# Mutations in an antibody Fv against an Actinomycetes toxin

The target, a toxin from Actinomycetes: MKVHESARKHGIDPEDAIQAATWSLWIEDLDDDSPARQLRLGFDTHGRLLETVVLVFDSGNELVIHAMPARPQMLDLLP

The starting Fv: VH: QVQLVQSGAEVKKPGSSVKVSCKASGGTSEDYKTSWVRQAPGQGLEYLGYIDAEIGLPNYNEKFKGRVTITADKSTSTAYMELSSLRSEDTAVYYCARREYENLIITRREKVWGQGTMVTVSS VL: DVVMTQSPLSLPVTLGQPASISCRSSQSVVRSNGNNLLNWFQQRPGQSPRRLIYKASNRDSGVPDRFSGSGSGTDFTLKISRVEAEDVGVYYCMQTRHMPATFGQGTKLEIK

Structure prediction before any mutation:
Amino acid sequence: MKVHESARKHGIDPEDAIQAATWSLWIEDLDDDSPARQLRLGFDTHGRLLETVVLVFDSGNELVIHAMPARPQMLDLLP
Amino acid sequence: QVQLVQSGAEVKKPGSSVKVSCKASGGTSEDYKTSWVRQAPGQGLEYLGYIDAEIGLPNYNEKFKGRVTITADKSTSTAYMELSSLRSEDTAVYYCARREYENLIITRREKVWGQGTMVTVSS
Amino acid sequence: DVVMTQSPLSLPVTLGQPASISCRSSQSVVRSNGNNLLNWFQQRPGQSPRRLIYKASNRDSGVPDRFSGSGSGTDFTLKISRVEAEDVGVYYCMQTRHMPATFGQGTKLEIK
């Protein structure tokens, strides 16, 4: 899994984005195209809930293109 | 509703290049994907590739690799497709299609298509 | 590339009668979440393509309910329950599971 420069605009370290995206509690497809574009919710290495957007290519390679502290509305997606 | 307006028809000589523009109006998102498809006269549809405007990452159909360049200008909400080393078999109507991602958690359910741009390659 | 094969390629139909178009892919178009990434498009004469069906069976907004899609994996069908004059055109299936996206050859629907 790699982190694109666009995922750094909210000050999230790549290691925290990778942790949250790899061990996510919630995954939702944002479209019906390839590569898959997924919203993921997961905790970073500091225990913060992050929302990330991940591209999943046909090869299985993954690219994080967005990462930020989860907005309050994202909490409604969790049990 | 987003609307896509493409640049006008072009007549080109073999070996030259063409650049087709696709401008969005009514769109509010900077996070979008623009795809390009062509249709030769009396023929079916063929996919050229796309660009993700958020990351500036293009991806091309390998058949056109080395001849096609797809770009996006977020400031004008315009995507471009450039095809080089034109041949007579590149004569086609070229379409753009765009999907927008609103608030990163909402996707549009349908792509919006441009009106098409006829490119004729003849000597 | 994933090859999409449509049948028939020419479909003359009497107004008010049903029509059925088959699409078969050379590879599965199912994503790991179970979604079939198979679309159906209509292209009326002189117009841009219009998506009718996405994810094999979901109608797009504004598409009449006489259009329906079914199938999974590699075998898909578009049905029109009662053909109307405005349905004349070419119909394409398209897979978006594998890059590049690929289209079927098209099925030309005509009124007898």

The site centered on an acidic stretch of the target, Asp29 to Asp33, followed by Ser34, Pro35, Ala36 and Arg37. Target Lys9, Asp58, His66, Arg71 and Met74 extended it. Binder residues are marked HC or LC for the heavy or light chain and numbered sequentially along each. All structures and outcomes here came from computation rather than measurement, and may not reflect real binding.

Step 1. Taken together, HC Thr107Arg and LC Tyr54Asn appeared binding-neutral in the prediction. The arginine rested against target Leu30, which the threonine had only grazed, while LC position 54 stayed at the fringe of target Asp32. HC Asn103 lost its backbone hydrogen bond to target Arg71, perhaps offsetting the gain. The starting Fv remained the template, the best design so far.

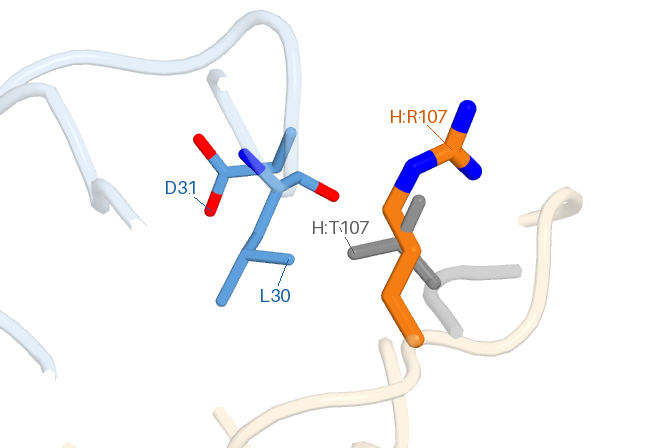
HC Thr107Arg beside target Leu30 and Asp31, with the old side chain gray, the new one orange and target residues blue. Each close-up shows one of several predicted models, with close polar atoms joined by dashes; the discussion ignores those that don't recur across predictions.

Step 2. What HC Tyr101Leu with LC Asn35Asp did to predicted binding was reduce it, and neither was kept. The tyrosine had hydrogen-bonded to target Asp31 and lain against it and target Arg37, whereas leucine held no lasting contact. The new aspartate put negative charge beside target Asp29, and the salt bridge from HC Asp31 to target Arg37 disappeared. Either mutation could have been responsible.

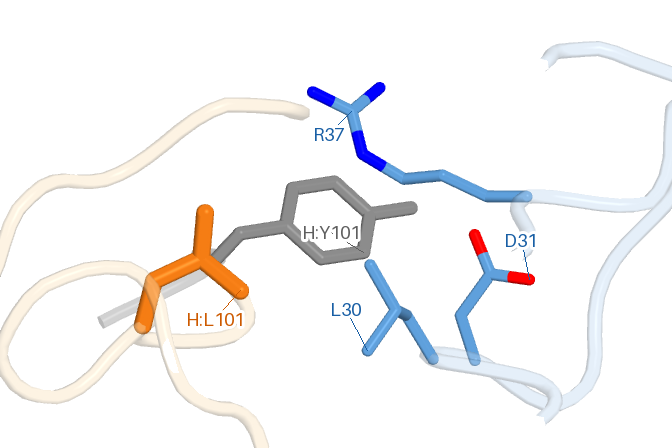
HC Tyr101Leu with target Leu30, Asp31 and Arg37.

Step 3. The variant with HC Tyr50Trp, HC Glu54Lys and LC Leu37Lys was predicted to be affinity-lowering and was dropped. The tryptophan added a hydrogen bond to the target Ser34 backbone, and LC Lys37 paired with target Asp29. However, the charge reversal at HC 54 removed a salt bridge to target Lys9, and LC Arg31 let go of the target Asp33 backbone. These losses may have outweighed the gains.

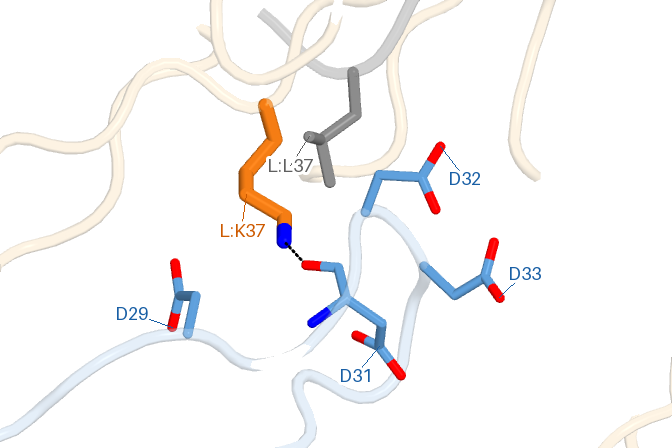
LC Leu37Lys with target Asp29, Asp31, Asp32 and Asp33.

Step 4. Taken on its own, HC Ile105Gly appeared neutral for modelled binding, so the template stood. Removing the side chain gave up packing against target Met74, but the glycine backbone hydrogen-bonded to target Arg37. With several other polar contacts rearranging, it looked like an even trade.

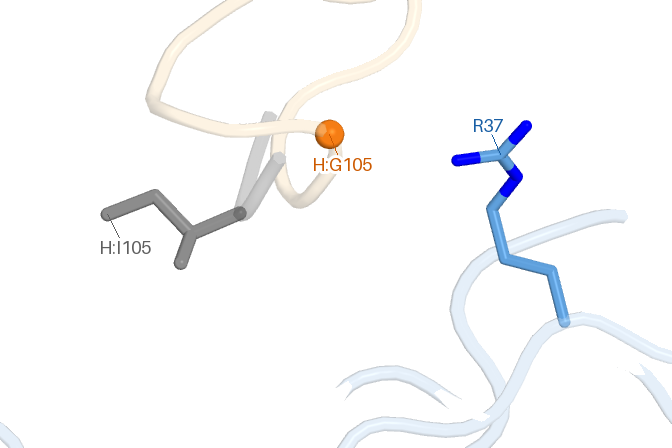
HC Ile105Gly near target Arg37, with the old binder laid onto the new pose.

Step 5. Relative to the template, HC Lys33Arg, HC Ile105Gly and HC Thr107Tyr did essentially nothing to predicted binding and were not retained. The arginine kept the salt bridge to target Asp33 and added one to target Asp31, but approached the like charge of target Arg37. This time the glycine only brushed target Leu30, and the tyrosine found no stable partner.

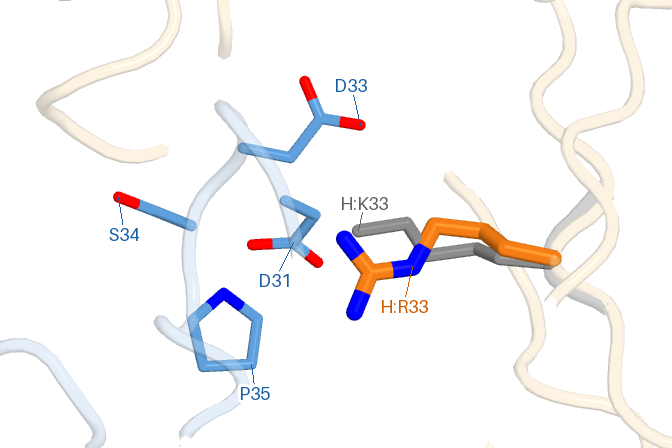
HC Lys33Arg with target Asp31, Asp33, Ser34 and Pro35.

Step 6. HC Leu104Phe was predicted to be affinity-enhancing. Leucine had contacted target His66; phenylalanine kept that contact, reached target Lys9 and made a backbone hydrogen bond to target Arg37. Next door, HC Ile105 gained packing against target Leu30. The broader ring probably seated this version of CDR-H3 more snugly, and the variant became the template.

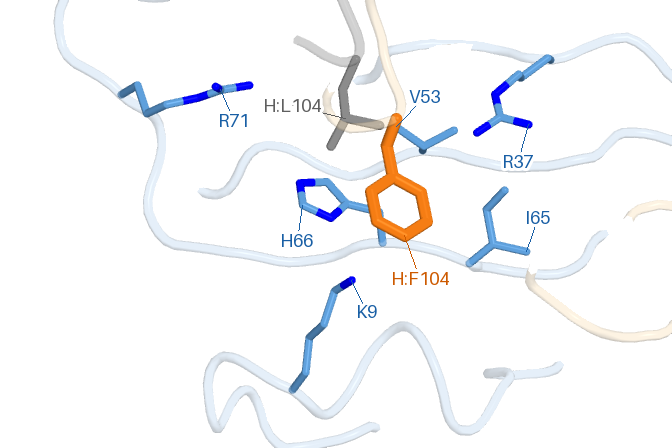
HC Leu104Phe among target Lys9, Arg37, Val53 and His66.

Step 7. In combination, HC Tyr101Lys, HC Thr107Ser and LC Leu37Trp appeared to disfavor modelled binding strongly, and were discarded. The Fv could no longer be placed reliably, so there were no new contacts to interpret. In the template, the tyrosine had engaged target Asp31 and Arg37, the threonine the target Leu30 backbone, and the leucine target Asp32. All three mutations thus fell along the central stretch.

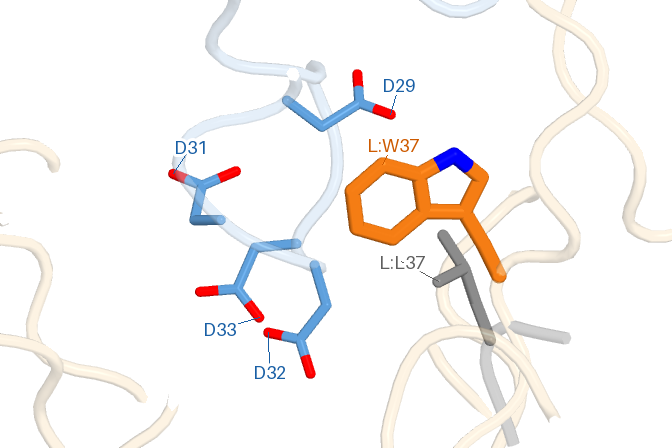
LC Leu37Trp with target Asp29, Asp31, Asp32 and Asp33.

Step 8. The effect of HC Asp31Phe with HC Phe104Gly was to reduce predicted binding, leaving the template unchanged. Phenylalanine at HC 31 could not replace the salt bridge to target Arg37, and glycine at HC 104 surrendered the packing against target Lys9 and His66. HC Ile105 shifted onto target Val53 and His66, apparently without making up the difference.

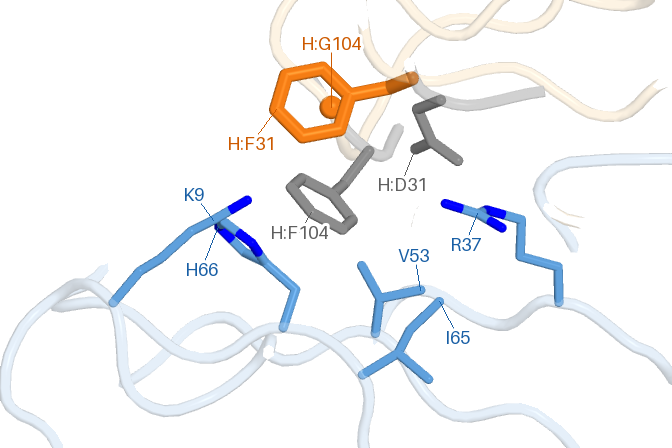
HC Phe104Gly and HC Asp31Phe with target Lys9, Arg37 and His66.

Step 9. The variant with HC Asp52Arg and LC Thr96Ser was computed to be sharply affinity-lowering and was set aside. It yielded no trustworthy complex. The aspartate had paired with target Arg37, so an arginine there may have been repelled. The threonine had hydrogen-bonded to target Asp32 and Ser34; serine preserved the hydroxyl, but its share of the damage was unknown.

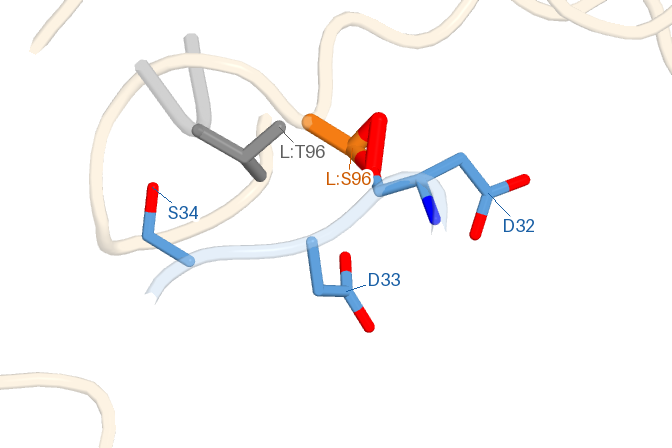
LC Thr96Ser with target Asp32, Asp33 and Ser34.

Step 10. Taken together, HC Lys33Arg, HC Asp52Leu and HC Ile105Gly appeared to favor binding in the prediction, and all entered the template. The arginine held target Asp33 and Ser34, the leucine exchanged a salt bridge with target Arg37 for nonpolar contact with target Pro35, and the glycine backbone bonded to that same Arg37. HC Phe104 also reached target His10. The arginine and glycine had featured in neutral variants, which hinted at the leucine or the combination, but no variant isolated the leucine.

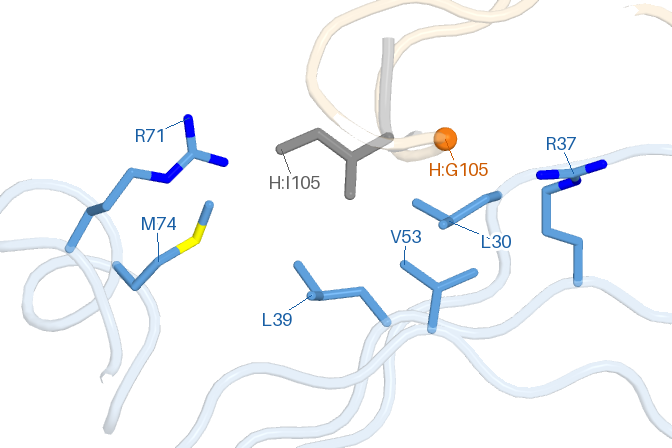
HC Ile105Gly with target Leu30, Arg37, Arg71 and Met74.

Step 11. What the reversion HC Phe104Leu did to predicted binding was essentially nothing, and phenylalanine stayed. The ring had touched target His10, His66, Met68 and Arg71, of which leucine retained His10 and Met68. The advantage seen in step 6 therefore seemed to depend on context, with either hydrophobic residue serving in the rearranged loop.

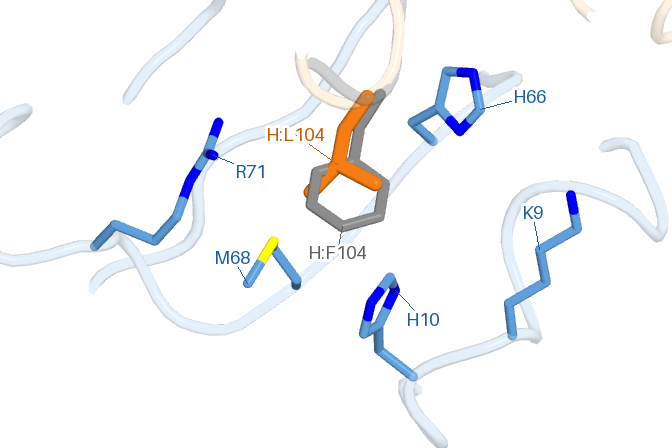
HC Phe104Leu with target His10, His66, Met68 and Arg71.

Step 12. HC Arg99Pro was predicted to be affinity-lowering and was not kept. The arginine had formed salt bridges with target Asp31 and Asp32, while proline made no persistent contact. HC Arg33 picked up target Asp31, but HC Asp31 and HC Tyr101 lost contacts with target Arg37. The missing positive charge was a likely cause, though proline may also have distorted the base of CDR-H3.

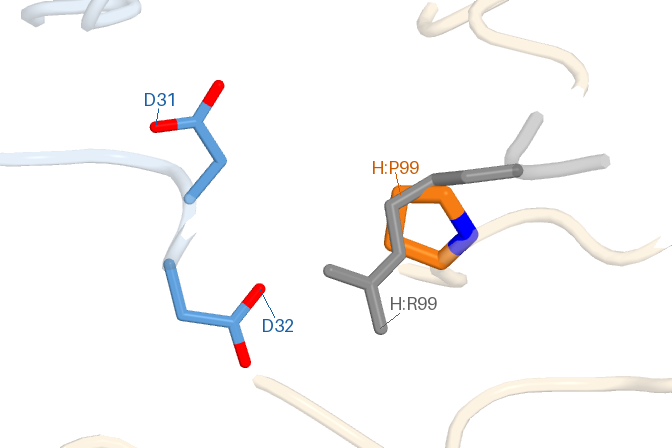
HC Arg99Pro with target Asp31 and Asp32.

Step 13. As a pair, HC Arg33Lys and LC Asn33His appeared to favor modelled binding, and both were carried forward. The restored lysine kept the salt bridge to target Asp33 and the hydrogen bond to the target Ser34 backbone, without arginine's extra packing. The histidine lost the asparagine's hold on target Asp29. These contacts did not explain the improvement.

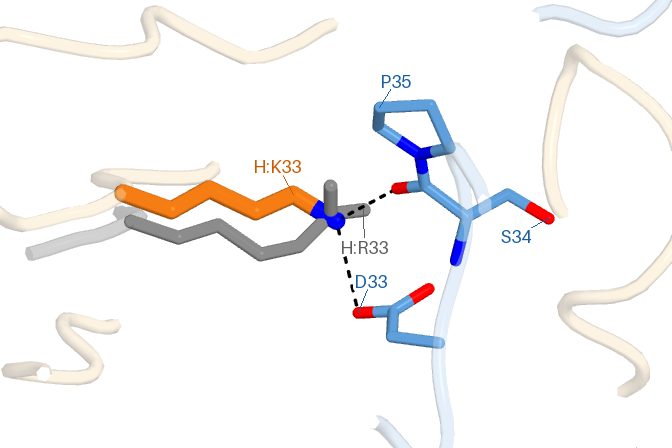
HC Arg33Lys with target Asp33, Ser34 and Pro35.

Step 14. Relative to the template, HC Leu52Phe with LC Met99Lys greatly reduced predicted binding, and both were dropped. Phenylalanine still met target Pro35. The lysine lay against target Asp58 without forming a salt bridge, and the methionine's backbone hydrogen bond to that residue was gone. HC Phe104 moved from target His10, Met68 and Arg71 to target Val53, suggesting a wider disturbance that could not be assigned to either mutation.

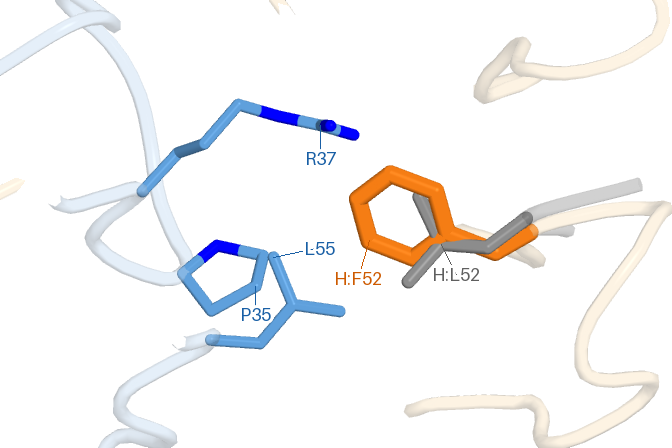
HC Leu52Phe with target Pro35, Arg37 and Leu55.

Step 15. HC Glu54Ser was computed to be affinity-lowering, so glutamate stayed. It had rested against target Ser6 and paired with target Lys9, whereas the short, neutral serine only skimmed target His4. HC Phe104 again left target His10, Met68 and Arg71. In line with step 3, an acid here seemed to help anchor this edge of the interface.

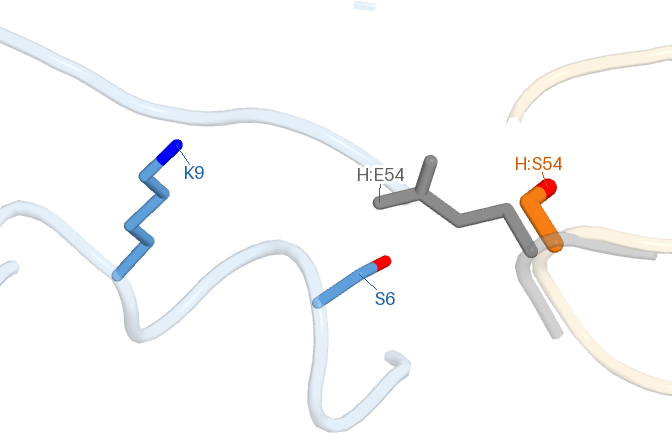
HC Glu54Ser with target Ser6 and Lys9.

Step 16. Taken together, HC Tyr50Phe, HC Arg99Tyr and LC Thr96Phe appeared to disfavor predicted binding severely, and none was retained. The resulting complex was too uncertain to read. HC Tyr50 had lain against target Pro35, HC Arg99 had paired with target Asp31 and Asp32, and LC Thr96 had fitted along target Asp32 to Ser34. Lost charge at HC 99 and a bulky ring replacing the hydroxyl at LC 96 were both plausible causes.

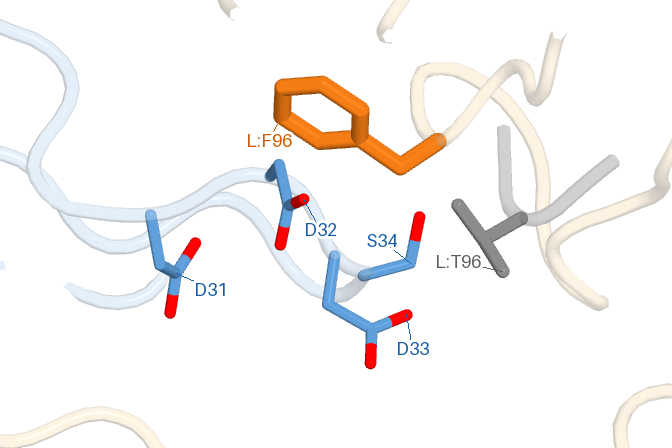
LC Thr96Phe with target Asp31, Asp32, Asp33 and Ser34.

Step 17. What HC Ile106Tyr did to modelled binding was reduce it, and the template stood. Isoleucine had sat among target Leu30, Leu39 and Val53. Tyrosine kept both leucines but traded Val53 for target Met74, and the hydrogen bonds from HC Gly105 to target Arg37 and from LC Thr96 to target Asp32 were lost. The longer ring probably fitted this hydrophobic patch less well and displaced the loop.

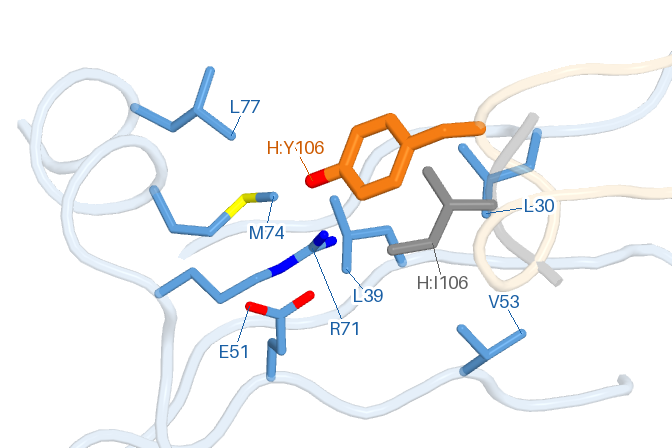
HC Ile106Tyr with target Leu30, Leu39, Val53 and Met74.

The best design overall was the template from step 13: VH: QVQLVQSGAEVKKPGSSVKVSCKASGGTSEDYKTSWVRQAPGQGLEYLGYILAEIGLPNYNEKFKGRVTITADKSTSTAYMELSSLRSEDTAVYYCARREYENFGITRREKVWGQGTMVTVSS VL: DVVMTQSPLSLPVTLGQPASISCRSSQSVVRSHGNNLLNWFQQRPGQSPRRLIYKASNRDSGVPDRFSGSGSGTDFTLKISRVEAEDVGVYYCMQTRHMPATFGQGTKLEIK

It carried HC Asp52Leu, HC Leu104Phe, HC Ile105Gly and LC Asn33His, with HC 33 back at its original lysine. Its complex was modelled with confidence, and its predicted binding was far better than that of the starting Fv.

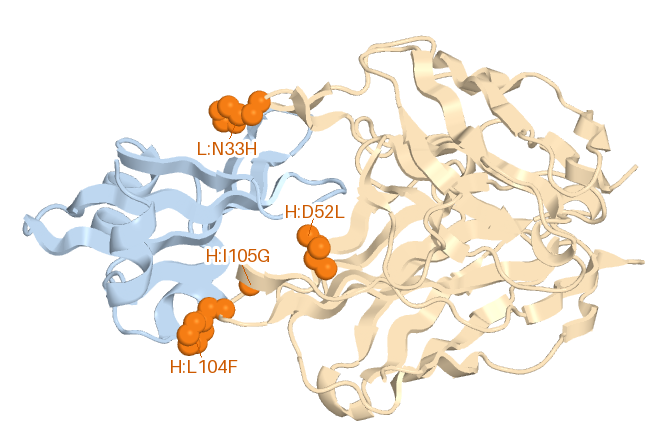
The final complex, with the target pale blue, the binder pale orange and side chains that differ from the start as orange spheres.

Against this target, the predictions favored a binder that surrounded the acidic stretch with positive charges and hydrogen bond donors. HC Arg99, facing target Asp31 and Asp32, had the most direct support, and was joined in the model by HC Lys33, HC Arg108, HC Lys111, LC Arg31 and LC Arg51. HC Tyr101 and the small, polar LC Thr96 also seemed worth keeping, although they were only changed alongside other residues. Acids suited the basic flank, with HC Glu54 at target Lys9 and, less certainly, HC Asp31 at target Arg37.

For the nonpolar surfaces, the predictions favored phenylalanine or, in the rearranged loop, leucine at HC 104, and isoleucine at HC 106. They also favored leucine at HC 52 against target Pro35 in company with glycine at HC 105, whose backbone met target Arg37. They disfavored proline at HC 99, loss of the acid at HC 54 and tyrosine at HC 106. On the weaker evidence of combined mutations, they also argued against arginine or phenylalanine at HC 52, glycine at HC 104, an acid beside target Asp29, and large rings at LC 37 or LC 96.